# Fitting a minibinder to a CoA-binding domain protein

How can a small protein grip a helix lined with phenylalanine, valine, isoleucine and leucine, whose side chains offer neither charges nor hydrogen bonds? A 64-residue minibinder faces this problem on a CoA-binding domain-containing protein from the Bacteroidota/Chlorobiota group.

Target: MNSYKEKVDAFLNCKSIAVTGVSRKAGTAVGNPIYQKFKSAGYNVYPVNPKAEIVEGDKCYHNLKSISPKVEAVMICTNPKDSLEVVKECKELGIEKVWFHNTMGSGSYSEDAAEFCRQNGIAAIESGCPMMHISPDFGHKCIHFVLNFFGKLKN

Starting binder: LDKEKIKTLMFLIIYAYMNGDEESFRFYARKLRELVRENGDDDYEEVLKFADFMEYQFDKRYLN

Co-folded model of the target and the binder:
Amino acid sequence: MNSYKEKVDAFLNCKSIAVTGVSRKAGTAVGNPIYQKFKSAGYNVYPVNPKAEIVEGDKCYHNLKSISPKVEAVMICTNPKDSLEVVKECKELGIEKVWFHNTMGSGSYSEDAAEFCRQNGIAAIESGCPMMHISPDFGHKCIHFVLNFFGKLKN
Amino acid sequence: LDKEKIKTLMFLIIYAYMNGDEESFRFYARKLRELVRENGDDDYEEVLKFADFMEYQFDKRYLN
Repeated sequence: MNSYKEKVDAFLNCKSIAVTGVSRKAGTAVGNPIYQKFKSAGYNVYPVNPKAEIVEGDKCYHNLKSISPKVEAVMICTNPKDSLEVVKECKELGIEKVWFHNTMGSGSYSEDAAEFCRQNGIAAIESGCPMMHISPDFGHKCIHFVLNFFGKLKN
Repeated sequence: LDKEKIKTLMFLIIYAYMNGDEESFRFYARKLRELVRENGDDDYEEVLKFADFMEYQFDKRYLN
């Protein structure tokens, strides 16, 4: 069983990442700035929204299956009710690394989705945000501090 | 000891800082300090230091 840090390092060492939970409307979803952070950091990053053709000026994919070649990891920023469907698609496609965005509230974390990952060999990061780790701004450094102070960075 | 309320207030302070929302920022910082004082627990000294540091950073960024 991998520690939080080991899972984060493995996720961020991937070259291709899909980001779910992006929105056509800038400034309305946490997925959008996370997508842009991965893009500016040099990842092959793919925005995913089943109802959008364009996100942040880039082609948007309706599902993980439509991305070719398949991504190595998935950043999940959807509502928690949708997270199980996402990880089921990951299992179908053989994608074995996911990250549930989860800082202040539950975010995208769903116990059902996390249990599915455990049962199916998907390494799931259940807390935090990539923006705490990739050239973090002051706000994300503070978020990182609070999560660590309360012991939330164990999975 | 109400760890969940303290955590929530700390996040609300951070988000108010990020948005430059002085009214909310001062309100949440005050509520956090009141909550910590009511508990009287020395283990929460770091939370008071967090509040002090955030107020310094807010003033530095927004109130020159």

All structures and outcomes here are computed predictions, and nothing is measured in a laboratory. Each round makes several swaps in the parent, the best design so far. Residues numbered above 100 are the target's, and all others named are the binder's.

## Round 1: K to M at position 7, D to V at position 43

Is this variant predicted to bind the target worse?

Result: No, better. In the binder's first helix, K7 lies against target F150, near the like charge of K152. M7 touches both, plausibly relieving repulsion while preserving nonpolar contact. In a binder loop, V43 grazes F149 where D43 has no lasting contact. Either swap may contribute, and both carry forward.

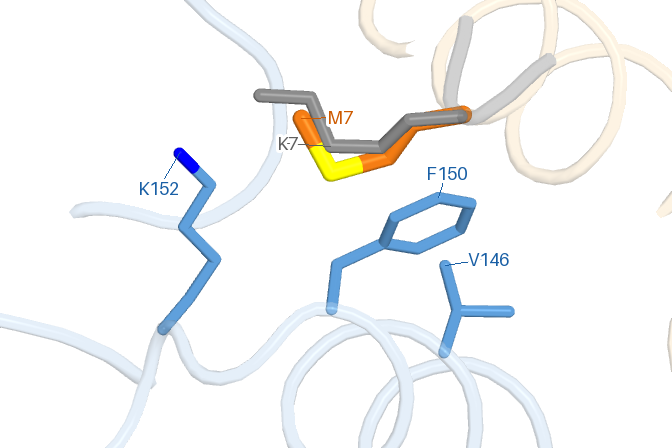
K to M at position 7 beside V146, F150 and K152, with the old side chain gray, the new one orange and target residues blue. Each close-up shows one of several predicted models, with close polar atoms joined by dashes; the discussion ignores those that don't recur across predictions.

## Round 2: M to I at position 7, V to D at position 43

Do these swaps push predicted affinity up or down?

Result: Down. I7 keeps target F150 but loses K152. With aspartate back at 43, neither that residue nor binder V47 holds its contact with F149. Thinner coverage of this end of the site may explain the drop, and the parent stays.

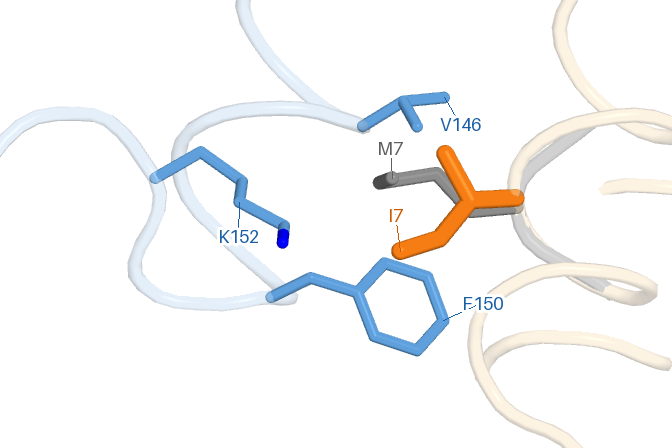
M to I at position 7, with target V146, F150 and K152.

## Round 3: F to L at positions 50 and 53

What do these swaps do to predicted affinity?

Result: They raise it. In the binder's third helix, L50 keeps target F145 but gives up V146, while L53 still meets F138. Binder Y44 gains F149 and F150, although Y15 loses I143 and E46 loosens from F149. The smaller leucines may let the binder settle differently. Both carry forward.

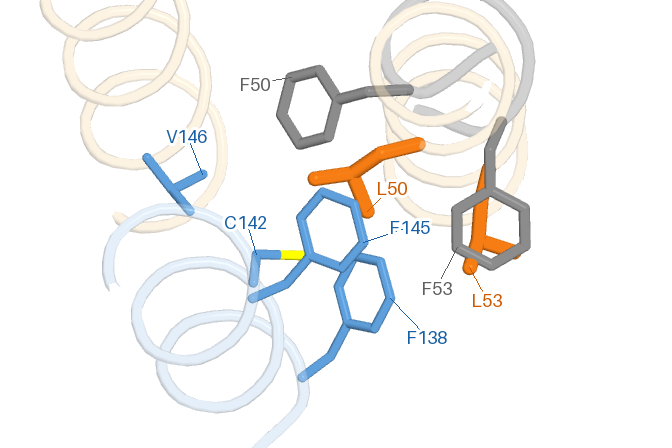
F to L at positions 50 and 53, with target F138, C142, F145 and V146.

## Round 4: I to N at position 14, Y to R at position 17

Is this pair a help, a hindrance or neither for modelled binding?

Result: A major hindrance. In the parent, I14 rests on target C142 and I143, and Y17 covers F138 and G139. The variant cannot be placed reliably, perhaps because an amide and a charge suit this nonpolar patch poorly. The parent stays.

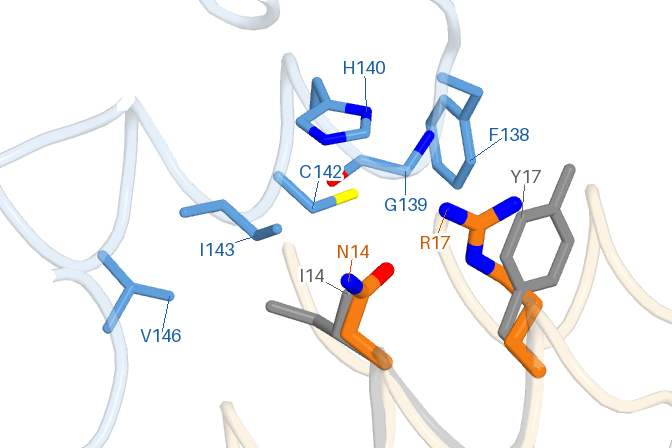
I to N at position 14 and Y to R at position 17, overlaid on the parent's pose by target F138, G139, C142 and I143.

## Round 5: K to W at position 3, E to L at position 46

Should we expect this variant to bind worse?

Result: Yes, far worse, and it is dropped. The parent's K3 touches target F150, while E46 only brushes F145 and F149. Greasier side chains seem reasonable here, yet no dependable binding arrangement emerges. The contacts do not explain why.

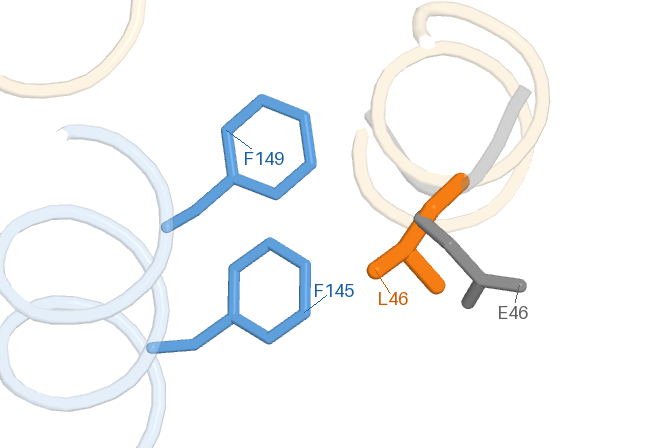
E to L at position 46, overlaid on the parent's pose by target F145 and F149.

## Round 6: K to W at position 3, F to Q at 11, Y to L at 44, E to M at 46

In your opinion, does computed affinity go up or down?

Result: Sharply down, with no trustworthy placement. Beyond changing positions 3 and 46 again, the swaps remove two rings: F11 from target M104, V146 and L147, and Y44 from F149 and F150. Lost aromatic packing is a plausible cause, though no swap is isolated. The parent stays.

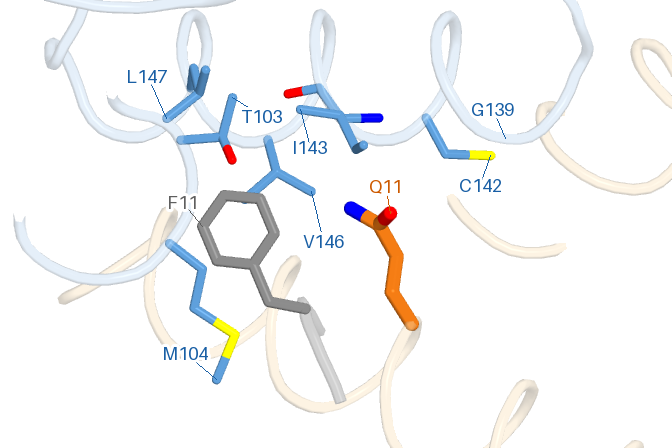
F to Q at position 11, overlaid on the parent's pose by target M104, V146 and L147.

## Round 7: I to R at position 14, M to H at position 54

Can you tell what happens to predicted affinity?

Result: It falls steeply. The parent's I14 and M54 converge on target C142 from different helices, also touching I143 and F138 respectively. Burying charged or polar groups there is probably costly. The variant's position is uncertain, and it is discarded.

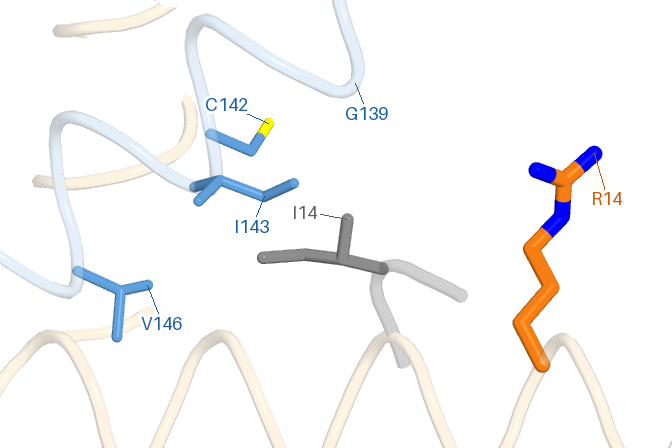
I to R at position 14, overlaid on the parent's pose by target C142 and I143.

## Round 8: L to I at position 12, M to Q at position 54

What is your verdict for predicted binding: help, hindrance or neither?

Result: A large hindrance, leaving the complex unresolved. L12 has no lasting target contact in the parent, so suspicion falls on the amide replacing M54 against F138 and C142. However, branched isoleucine could also disturb the binder's own helix. Neither swap is kept.

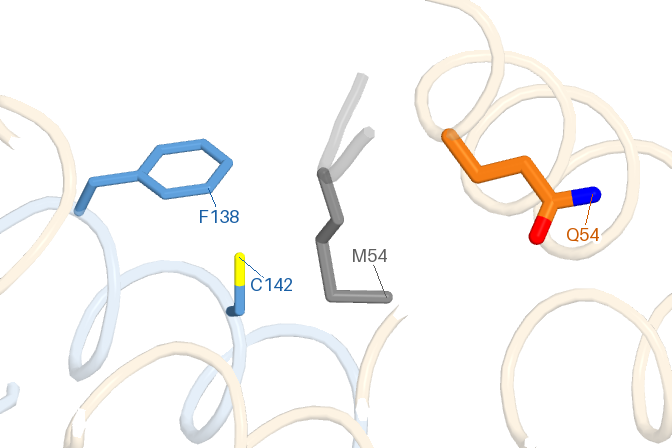
M to Q at position 54, overlaid on the parent's pose by target F138 and C142.

## Round 9: V to A at position 47, M to K at position 54

Will this variant bind worse in the prediction?

Result: Yes, much worse, with no convincing fit. Alanine shortens the side chain that reaches target F149, and lysine brings charge to where M54 meets F138 and C142. Either could undermine the third helix's hold. The parent stays.

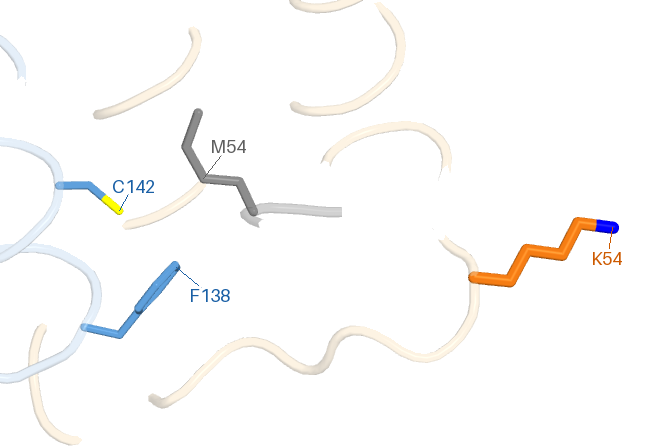
M to K at position 54, overlaid on the parent's pose by target F138 and C142.

## Round 10: F to E at position 11, M to A at 18, E to G at 46, L to E at 50

Which way do these swaps push modelled affinity?

Result: Far down, and the variant is dropped without a reliable placement. Carboxylates replace F11, which contacts target M104, V146 and L147, and L50, which contacts F145. Stripping water from them is probably expensive. Alanine also shortens M18's reach toward G139, and glycine may loosen the third helix.

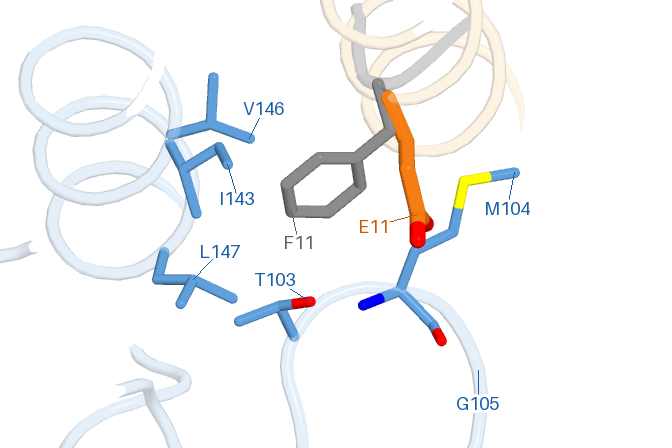
F to E at position 11, overlaid on the parent's pose by target M104, V146 and L147.

## Round 11: K to H at position 3, M to K at position 18

What does this pair do to expected affinity?

Result: It lowers it greatly, leaving the docking uncertain. In the parent, K3 lies on target F150 and M18 on G139. Glycine offers no side chain to balance a lysine's charge, which may matter, but the histidine could share the blame. The parent stays.

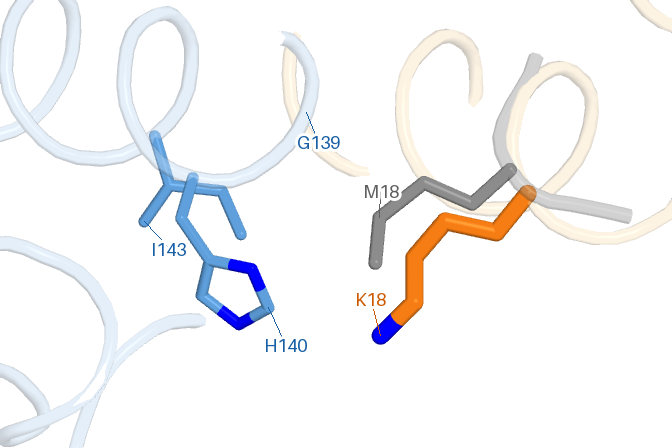
M to K at position 18, overlaid on the parent's pose by target G139, H140 and I143.

## Round 12: I to F at position 6, Y to V at position 17

Would you call these swaps a help, a hindrance or neither for predicted binding?

Result: A severe hindrance. Phenylalanine may crowd the spot where I6 meets target F150, while valine probably cannot span F138 and G139 as Y17 does. Although both replacements are nonpolar, no credible complex emerges, and neither is kept.

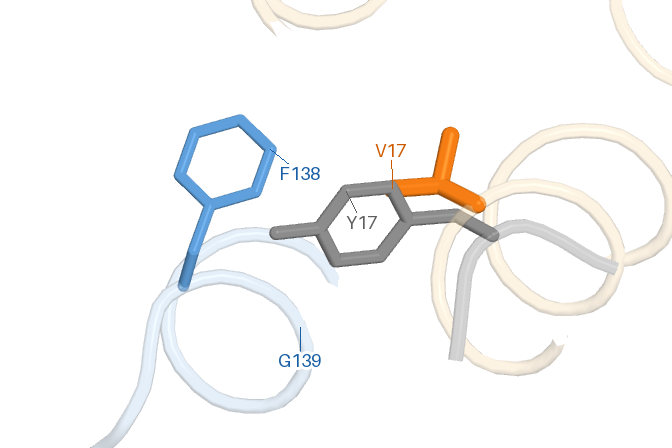
Y to V at position 17, with target F138 and G139.

## Round 13: Y to R at position 15, L to Q at 50, Q to E at 57, D to V at 59

Is this variant expected to bind worse?

Result: No, better, and all four swaps carry forward. Like their predecessors, R15 grazes target M104, Q50 lies on F145, E57 meets F138 and V59 has no lasting contact. Binder M10 loses F150, so the contacts do not explain the gain. Long polar side chains may suit the interface's edge by packing their stems while their tips stay in water.

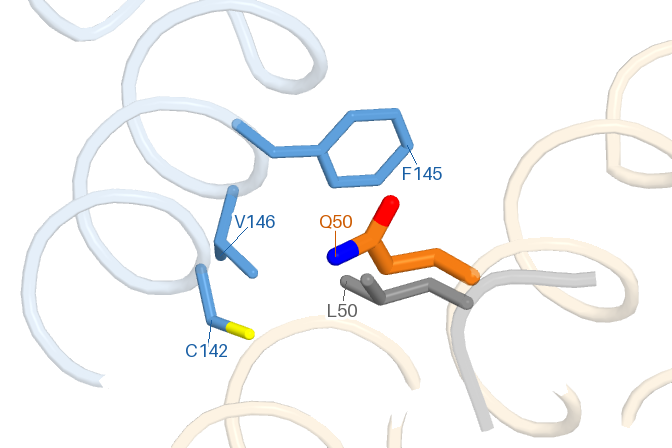
L to Q at position 50, with target C142, F145 and V146.

## Round 14: M to F at position 10, Y to R at position 17

Does predicted affinity move up or down?

Result: A long way down, with no secure placement. A rigid ring may not fit where flexible M10 meets target F145 and V146, and arginine again removes Y17's ring from F138 and G139. The parent stays.

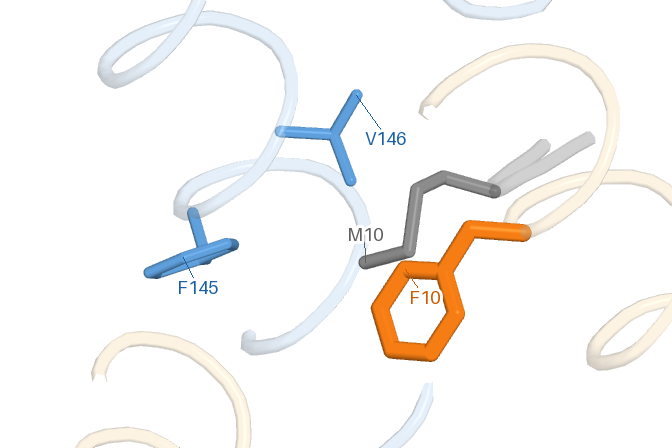
M to F at position 10, overlaid on the parent's pose by target F145 and V146.

## Round 15: V to K at position 47, Q to M at position 50

What do these swaps do to computed affinity?

Result: They lower it sharply. K47 keeps target F149 and adds F145, M50 stays on F145, binder M10 shifts from F145 to F150, and V43 gains F149. Contact remains plentiful, so the cost may lie in placing a charge among nonpolar residues. The variant is dropped.

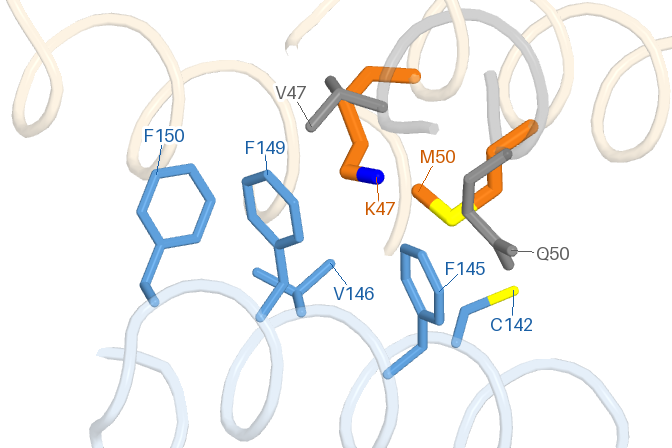
V to K at position 47 and Q to M at position 50, with target F145, F149 and F150.

## Round 16: E to D at position 4, E to K at position 57

Your verdict on modelled binding: help, hindrance or neither?

Result: Neither, really. D4 loses E4's faint touch on target K152, and K57 meets F138 as E57 does. The sign of the charge at 57 seems to matter little. The parent stays.

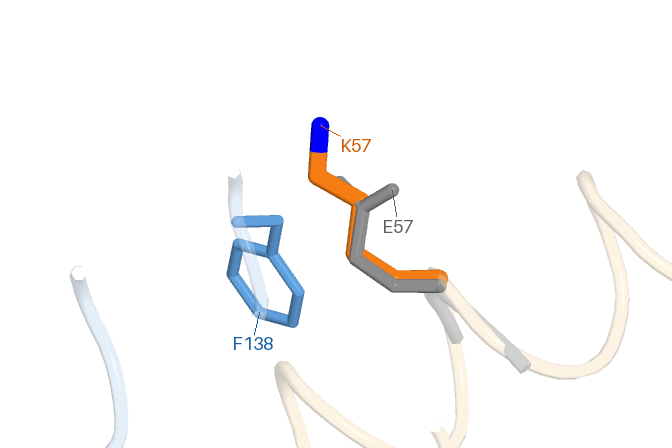
E to K at position 57, with target F138.

## Round 17: M to Y at position 7, R to Y at 15, V to Y at 47, M to V at 54

Does the prediction have this variant binding worse?

Result: Yes, far worse. Y7 adds target V146 and a hydrogen bond to T103's backbone, Y15 settles onto M104, Y47 adds F150, and F11 gains T103 and I143. However, V54 loses C142, binder K3 and I6 lose F150, and M10 loses F145. The new rings may displace better packing, and the parent stays.

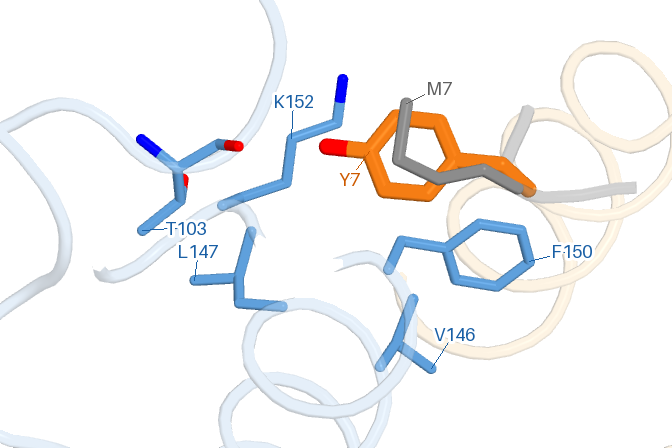
M to Y at position 7, with target T103, V146, F150 and K152.

## Round 18: M to I at position 10, F to Y at 11, M to S at 18, L to I at 53

Would you say predicted affinity goes up or down?

Result: Steeply down, with the binder's position in doubt. The isoleucines change the shapes facing target F145, V146 and F138. Tyrosine adds a hydroxyl near M104 and L147, and serine offers G139 less cover. Any of these could spoil the fit, and none is kept.

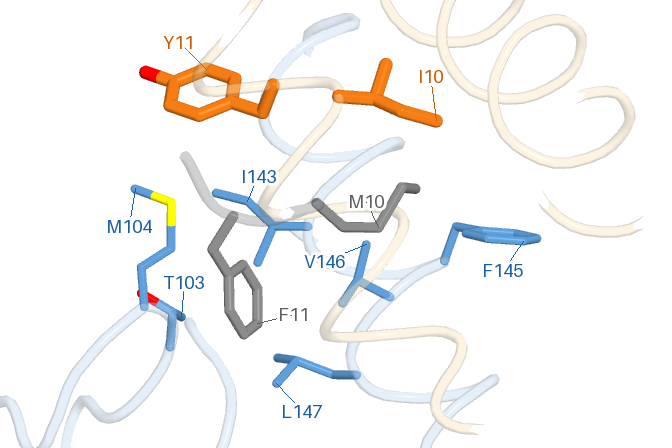
F to Y at position 11 and M to I at position 10, overlaid on the parent's pose by target M104, F145, V146 and L147.

## Round 19: V to S at position 47, Q to N at 50, L to V at 53, M to Y at 54

What does this set do to modelled affinity?

Result: It lowers it greatly, and no dependable complex forms. The first three swaps shrink the side chains facing target F149, F145 and F138, while tyrosine may be too bulky for M54's place by F138 and C142. The parent stays.

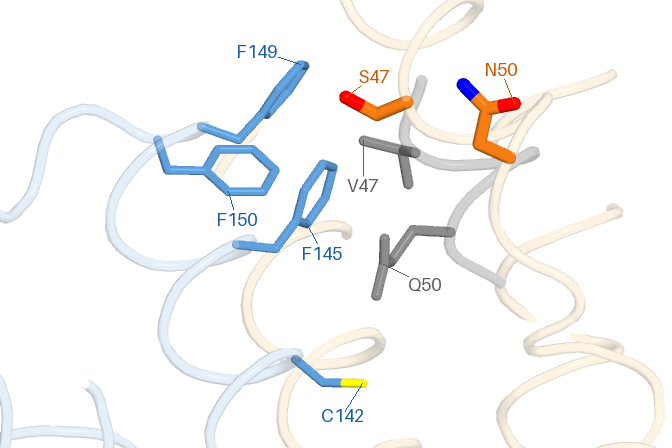
V to S at position 47 and Q to N at position 50, overlaid on the parent's pose by target F145 and F149.

## The final design

The best design comes from round 13 and also inherits swaps from rounds 1 and 3. It differs from the start at M7, R15, V43, Q50, L53, E57 and V59, and is predicted to bind far better, with a confidently modelled interface.

Final binder: LDKEKIMTLMFLIIRAYMNGDEESFRFYARKLRELVRENGDDVYEEVLKQADLMEYEFVKRYLN

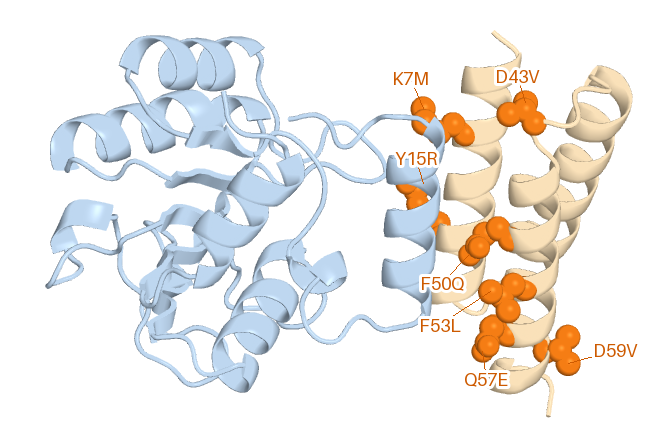
The final complex, with the target pale blue, the binder pale orange and side chains that differ from the start as orange spheres.

## What this target wants

The predictions favor a closely fitted nonpolar face, although swaps always come in groups, so each position's preference is an inference. On the binder's first helix, they favor M10 against target F145 and V146, F11 against M104, V146 and L147, and I14 against M104, C142 and I143. Y17 and M18 cover the F138 and G139 end. At the other end, K3, I6 and M7 gather on F150, with methionine preferred to lysine beside target K152.

In the binder's loop and third helix, the predictions favor aromatic Y44 and compact V47 on target F149, L53 on F138, and flexible M54 on F138 and C142. Glutamine is accepted at 50, and either charge at 57.

They disfavor charged or polar replacements at 11, 14, 18, 47 and 54, and loss of the ring at 17. Added bulk and extra contacts do not reliably improve predicted binding, so shape appears to matter as much as greasiness.